User: What surface does this minibinder cover on its target, a YecA family protein from Pseudoalteromonas?

Target: MHDFSFTAADQLNLENYFSARKLSIDIAFLQGYLFATCIDPNGIEVDKWLKTLTNADPELDESIAFALMALHHEISEQVYETEFQLPWNGETPLEQKINWAEGFLMAATPFYEQLMSSPLADDIKQALQVSTEQLGLFALGEQQLTIYCDKIGQSLAEFQLTQAQLADEFAASYAELVEVAAVNSGLFE

Starting binder: MNFDDLDGGDYSERELLLYAFAFQVAREYMDADNDIYKSRRRRRRRRQPRDYRRAYRRFRGDDGDDD

The predicted pose of the binder on its target:
Amino acid sequence: MHDFSFTAADQLNLENYFSARKLSIDIAFLQGYLFATCIDPNGIEVDKWLKTLTNADPELDESIAFALMALHHEISEQVYETEFQLPWNGETPLEQKINWAEGFLMAATPFYEQLMSSPLADDIKQALQVSTEQLGLFALGEQQLTIYCDKIGQSLAEFQLTQAQLADEFAASYAELVEVAAVNSGLFE
Amino acid sequence: MNFDDLDGGDYSERELLLYAFAFQVAREYMDADNDIYKSRRRRRRRRQPRDYRRAYRRFRGDDGDDD
């Protein structure tokens, strides 16, 4: 086989696998996690993230492993070779946006903290903080998002539409911003 | 980042300003030293199917050592 294509059958297999194992991981979580993994300046090896996501399942079926790798490949192509778009929008169910953000933060937090602890220029630190916070915003969860929306006088529905558009803009430039931070940090060459 | 300083105006407008700032920072640094970022992009090689199959074998602990 010459390339990895992520199919509807792959998606169904992944959903069944994680559901049967009672893991709080759905397709949205995987998409956010693998987006950040693709971008991580440490260059996370495929076998390492595969082990993390599957809790080192010694009986992992090859079809599940390759479905995960196909998803990773598709996201990597979108980030570096074509145009990346978030797999969700403002009308997507809130739980899916939350799960994407949780997956994203799980993978991004280690390199984010690593970069923020380095002697980065202040404008790079601020840009990285803002971008990471915006991409992870929905991980606050429905209760905290509702409290915030009440405070600012905006409906949660309108907030989701606005924030999803802003997240899409931040996602489109995030890999470049992380690359700028990695170079400026001096930690990765 | 301290979001407390964004209070008192249209929140969507302030978030657009934050995006413009973050985008501008990325572009200014990349434009100032374009050769470094082009070089790093060339080093970020697209993974081939065989790279994934190799990683799966590593995950399984299958062989480096056959016999």

Reply: Its two helices cover a mostly helical surface that mixes nonpolar patches with acidic side chains. Every structure here, and every gain, loss or unchanged result, is computed rather than measured.

User: The first step is p.Asn2Leu with p.Arg43Asn. Binder loop residue Asn2 has no steady partner, and Arg43 grazes target Glu189. What happens?

Reply: By the model, binding is about as likely, so the start remains the working design. Leu2 reaches target Tyr112, Thr132 and Glu133, without evident net benefit.

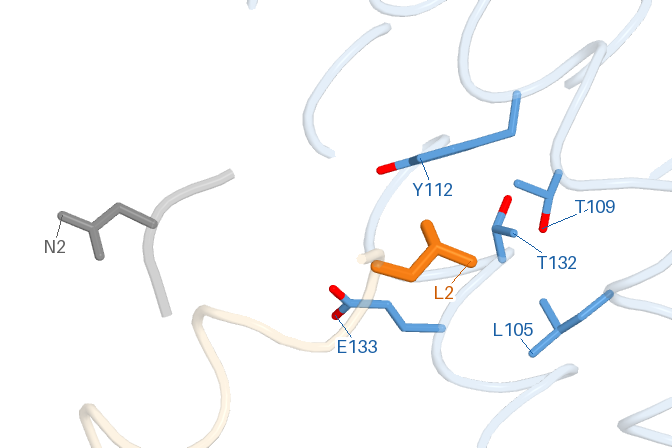
p.Asn2Leu near target Tyr112, Thr132 and Glu133, with the old binder overlaid on the new pose (old side chain gray, new orange, target blue). In every panel, a dashed line is a polar contact in that particular model; only those that persist from model to model count as bonds in the text.

User: What about p.Glu15Leu and p.Tyr19Phe in the first helix? Glu15 hydrogen-bonds to target Gln163 and touches Leu166; Tyr19 hydrogen-bonds to target Glu169 and touches Phe170.

Reply: This variant is far more likely to bind, by the model, and becomes the working design. Leu15 nestles among target Gln134, Thr162, Leu166 and Phe170, while Phe19 keeps its neighbors without the hydrogen bond. The patch probably prefers nonpolar groups, which are cheaper to bury, though neither swap is tested alone.

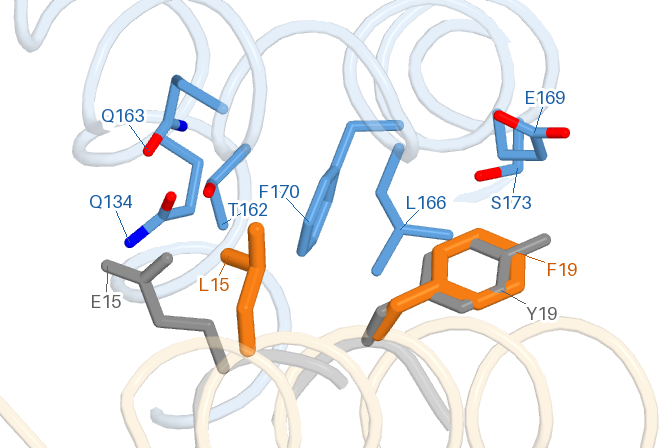
p.Glu15Leu and p.Tyr19Phe with target Gln163, Leu166, Glu169 and Phe170.

User: Next come p.Met1Arg, p.Phe3Ala and p.Leu15Tyr. Of these, only Leu15 has steady contacts, in that same patch.

Reply: The model makes binding far less likely. Tyr15 retains only target Leu166, suggesting that its ring is too bulky for the space leucine fills.

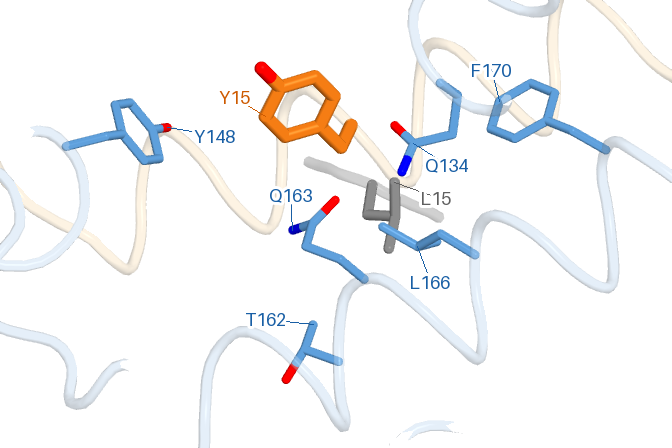
p.Leu15Tyr with target Gln134, Thr162, Leu166 and Phe170.

User: And p.Asp4Ser with p.Tyr56Arg? Asp4 is free; Tyr56, in the second helix, lies against target Glu62, Ala65, Phe66 and Met69.

Reply: Predicted binding is essentially unchanged, and the working design stays. Arg56 touches target Phe4, Phe66 and Met69, so its long stem may partly replace the ring.

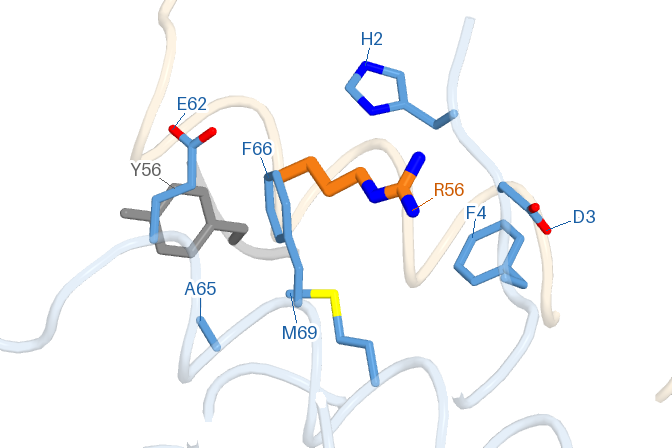
p.Tyr56Arg with target Phe4, Phe66 and Met69.

User: How do p.Leu18Glu, p.Phe21Trp and p.Arg45Glu fare? Leu18 touches target Val130, Phe21 covers target Asp123, Gln126 and Ala127, and Arg45 pairs with target Glu81.

Reply: They leave the binder less likely to bind, by the model. Glu18 and Trp21 keep those neighbors, but Glu45 loses the salt bridge. That loss, or putting charge beside a valine, may be responsible.

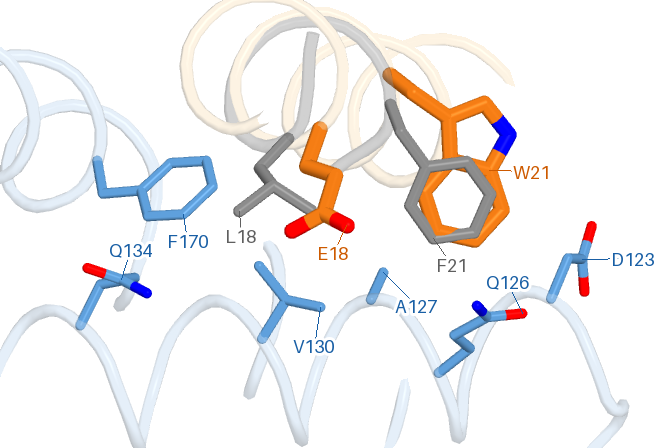
p.Phe21Trp and p.Leu18Glu with target Asp123, Gln126, Ala127 and Val130.

User: Consider p.Ala26Asn, p.Arg40Thr and p.Arg41Trp. Ala26 meets target Leu177, Arg40 pairs with target Glu179 and touches Val183, and Arg41 contacts target Tyr80 and the Val79 backbone.

Reply: Binding is far less likely, by the model. The binder cannot be placed reliably, so there are no new contacts to explain why.

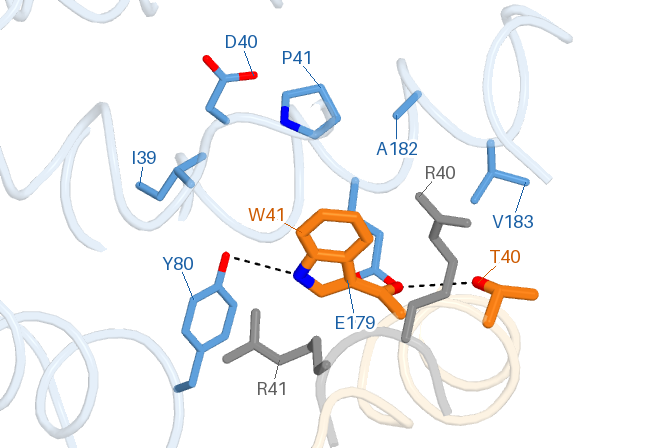
p.Arg41Trp and p.Arg40Thr with target Tyr80, Glu179 and Val183.

User: What of p.Tyr29Phe, p.Tyr37Arg and p.Tyr52Glu? These tyrosines hydrogen-bond to target Asp123, Asn184 and His72, respectively, and all lean on nonpolar side chains.

Reply: The model rates this variant far less likely to bind and finds no dependable arrangement. Losing rings and hydroxyls together may remove important anchors.

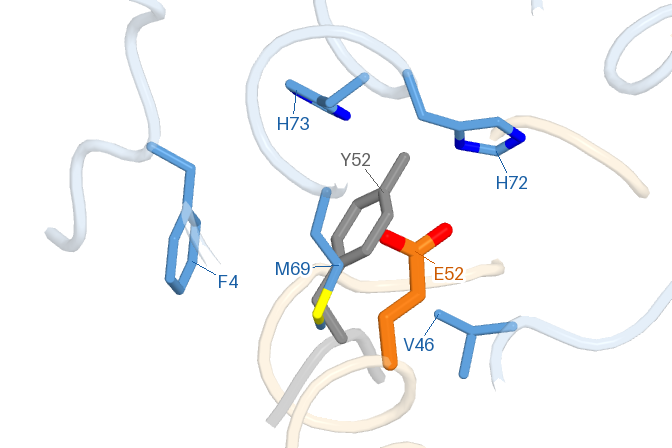
p.Tyr52Glu with target Val46, Met69, His72 and His73.

User: Now p.Arg40Lys, p.Tyr52Phe and p.Arg60Leu. Arg40 pairs with target Glu179, Tyr52 hydrogen-bonds to target His72 and the His73 backbone, and Arg60 brushes target Leu60.

Reply: Here binding is predicted to be far less likely. Lys40 loses the salt bridge, Phe52 shifts toward target Phe66 and Ala70 without the hydrogen bonds, and the new leucine grazes target Pro58. Either polar loss could matter.

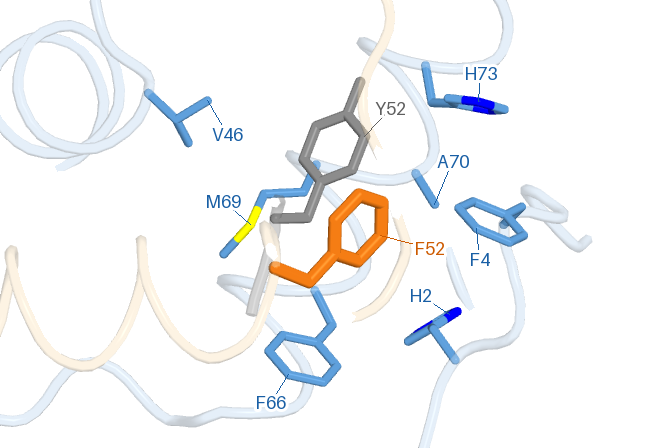
p.Tyr52Phe with target Phe4, Phe66, Met69 and Ala70.

User: What follows from p.Phe3Tyr, p.Gln48Leu and p.Pro49Gly? Only Pro49 has a steady partner, target Phe4.

Reply: The result is more likely to bind, by the model, and becomes the working design. Leu48 rests on target His72, while Tyr3 and Gly49 make no lasting contact. The added packing may help, as may removing proline from a helix.

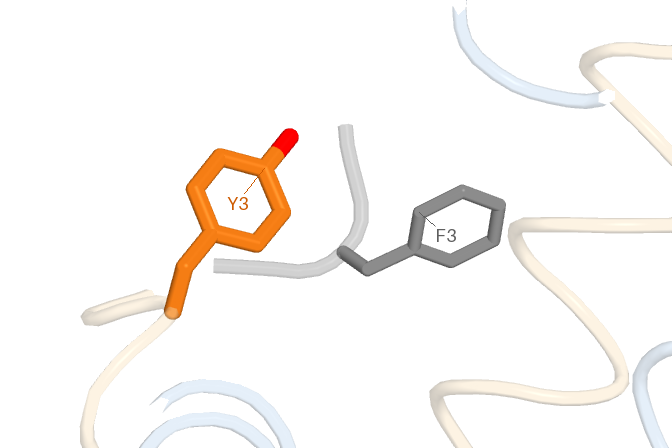
p.Phe3Tyr, with the old binder overlaid on the new pose and no target residue close enough to draw.

User: And p.Arg40Met, p.Arg44His and p.Asp51Gln? Both arginines pair with target Glu179, Arg44 also hydrogen-bonds to target Tyr80, and Asp51 touches target Val46.

Reply: Binding becomes less likely, by the model. Met40 keeps its packing, His44 contacts target Cys38 and Tyr80, and Gln51 hydrogen-bonds to target Glu45. Losing both salt bridges probably outweighs this, although binder Arg41 now pairs with target Glu179.

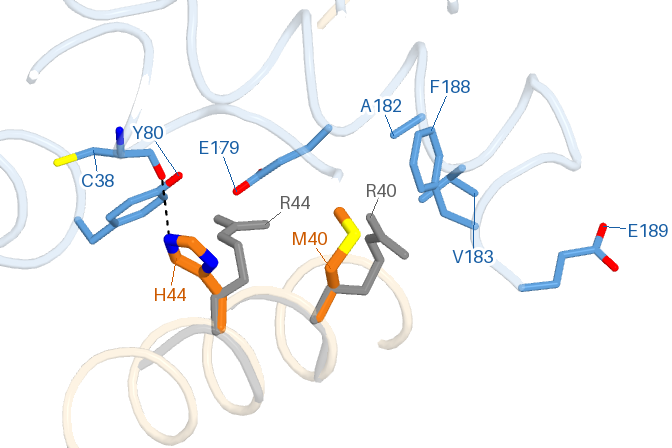
p.Arg40Met and p.Arg44His with target Cys38, Tyr80, Glu179 and Val183.

User: Suppose p.Arg44His comes with p.Ala22Val and p.Phe59Tyr. Arg44 has those same partners, Ala22 touches target Ala127, and Phe59 meets target Leu60, Glu62, Ala65 and Phe66.

Reply: By the model, this combination is more likely to bind, and all three swaps enter the working design. Val22 adds target Val130 and Ser131, His44 leans on target Tyr80, and Tyr59 covers target Leu50, Leu60 and Ala65. Valine plausibly fills spare room, but the credit cannot be divided.

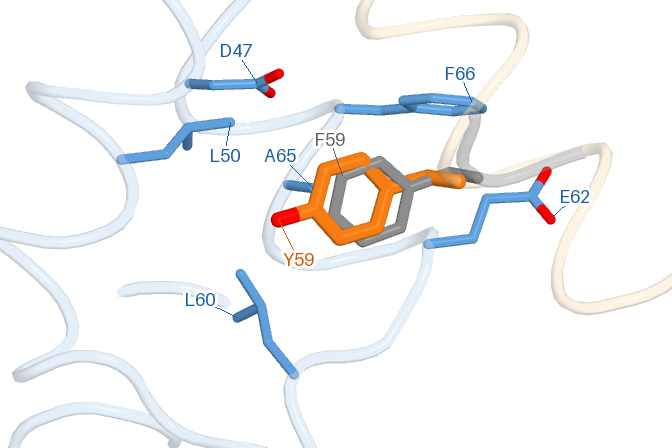
p.Phe59Tyr with target Leu50, Leu60 and Ala65.

User: How about p.Ile36Phe and p.Ala55Gly? Ile36 touches target Val183; Ala55 sits against target Val46 and Met69.

Reply: The model finds binding less likely. Phe36 gains no partner, and Gly55 hardly reaches its neighbors. Glycine may both leave a gap and loosen the helix.

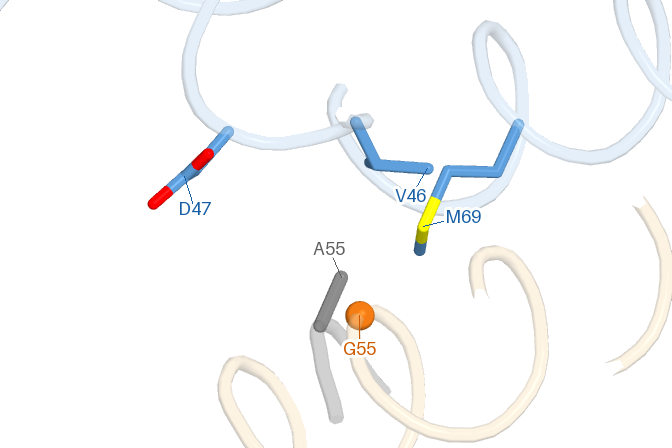
p.Ala55Gly with target Val46, Asp47 and Met69.

User: Then p.Phe23Arg, p.Glu28Arg and p.Arg58Lys? Phe23 skims target Ser173, Glu28 is free, and Arg58 pairs with target Asp47.

Reply: Modelled binding is about as likely as before, so the swaps are not kept. Arg23 remains peripheral, and Arg28 pairs with target Asp123. Lys58 preserves its bridge but nears target Lys51, where repulsion may offset the gain.

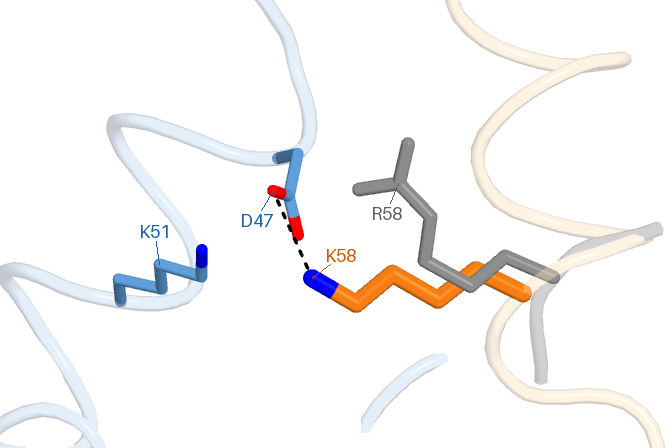
p.Arg58Lys with target Asp47 and Lys51.

User: Take p.Tyr11Ala, p.Tyr29Asp and p.Tyr59Asp. Tyr11's partners include target Ile152, Phe159 and Gln163; Tyr29's, target Asp123, Ile124 and Val180; Tyr59's, target Leu50 and Leu60.

Reply: This step makes binding far less likely, by the model, with no trustworthy placement. Stripping rings from nonpolar patches and adding acids near an acidic surface are plausible causes.

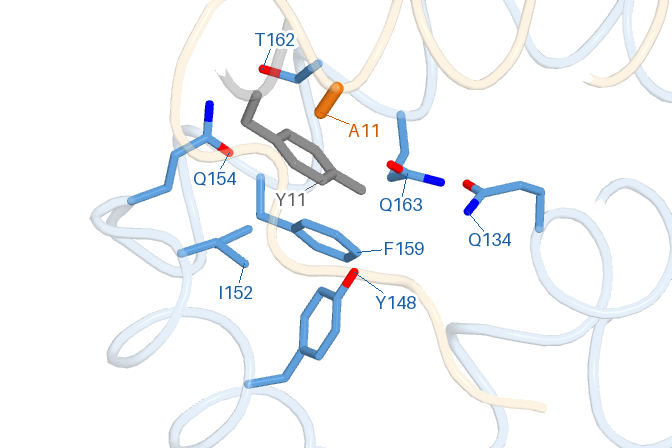
p.Tyr11Ala overlaid on the earlier design's pose, with target Ile152, Phe159 and Gln163.

User: What about p.Tyr11Pro, p.Tyr37Arg and p.Tyr52Glu? Tyr11 sits as before, Tyr37 covers target Glu179, Val180 and Val183, and Tyr52 lies by target Val46, Met69 and His72.

Reply: The predicted chance of binding falls sharply. Pro11 touches only target Gln154, Arg37 pairs with target Glu179, and Glu52 hydrogen-bonds to target His73. These polar links apparently cannot replace the aromatic packing.

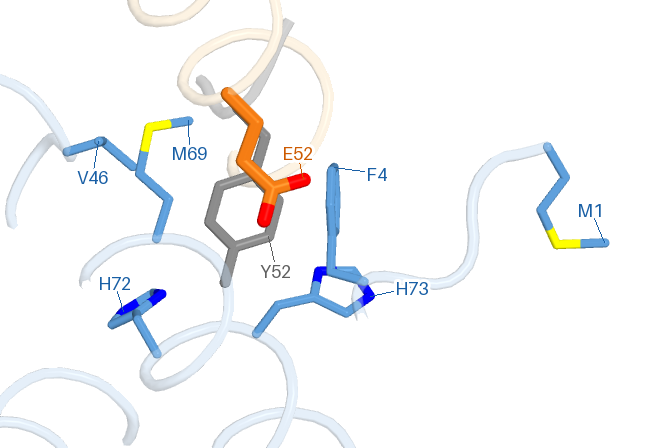
p.Tyr52Glu with target Phe4, Met69, His72 and His73.

User: And p.Phe19Tyr, p.Arg45Tyr and p.Asp51Gln? Phe19 touches target Leu166, Glu169 and Phe170, Arg45 pairs with target Glu81, and Asp51 meets target Val46.

Reply: This variant is less likely to bind, by the model. Tyr19 keeps its neighbors, Tyr45 trades the salt bridge for packing around target Tyr80, and Gln51 moves to target Gly43 and Glu45. Burying a hydroxyl or losing the charge pair could be costly.

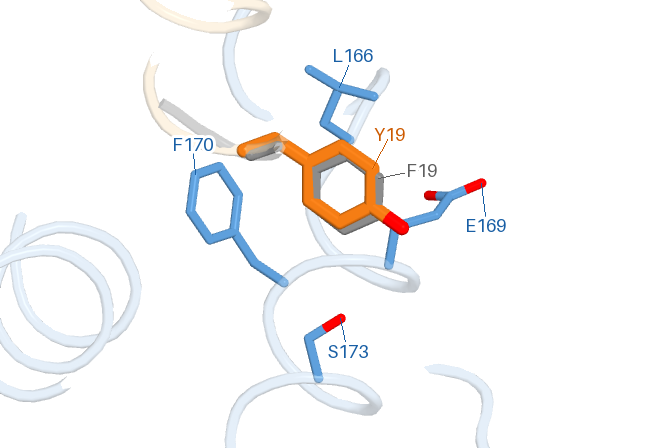
p.Phe19Tyr with target Leu166, Glu169 and Phe170.

User: What do p.Arg41Lys, p.Arg43Lys and p.Leu48Ser do? The arginines pair with target Glu179 and Glu189, respectively, and Leu48 rests on target His72.

Reply: They make binding far less likely, by the model. Neither lysine keeps its bridge, and Ser48 merely brushes target Phe4. Arginine's reach and leucine's bulk may both matter.

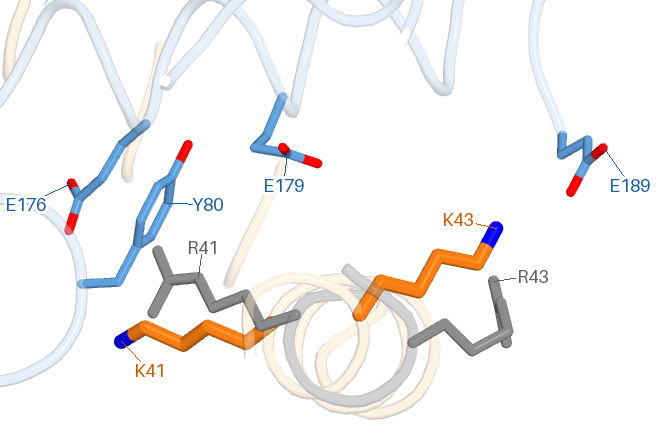
p.Arg41Lys and p.Arg43Lys with target Tyr80, Glu179 and Glu189.

User: Which design comes out best?

Reply: The working design carrying p.Phe3Tyr, p.Glu15Leu, p.Tyr19Phe, p.Ala22Val, p.Arg44His, p.Gln48Leu, p.Pro49Gly and p.Phe59Tyr. By the model, it is far more likely to bind than the start.

Final binder: MNYDDLDGGDYSERLLLLFAFVFQVAREYMDADNDIYKSRRRRHRRRLGRDYRRAYRRYRGDDGDDD

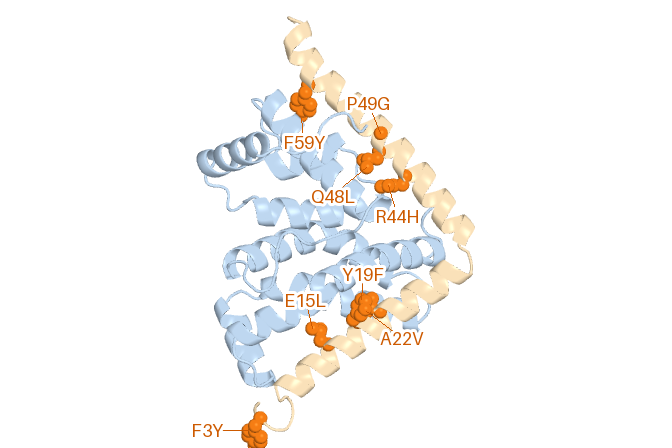
The final complex, with the target pale blue, the binder pale orange and side chains that differ from the start as orange spheres.

User: So what does this target want from a binder?

Reply: The swaps come in groups, so individual preferences are inferences. On the binder's first helix, the predictions favor fitted nonpolar side chains: Leu15 and Phe19 by target Phe170, and Val22 by target Val130. They favor keeping binder tyrosines 11, 29, 37 and 52, which combine packing with hydrogen bonds.

On the second helix, they favor Leu48, Ala55 and a ring at 59 for packing, with arginines 40, 41 and 45 facing target Glu179 and Glu81. They disfavor combinations that put tyrosine at 15, glycine at 55 or acids in place of the interface tyrosines, or that replace those arginines, even with lysine at 40 or 41.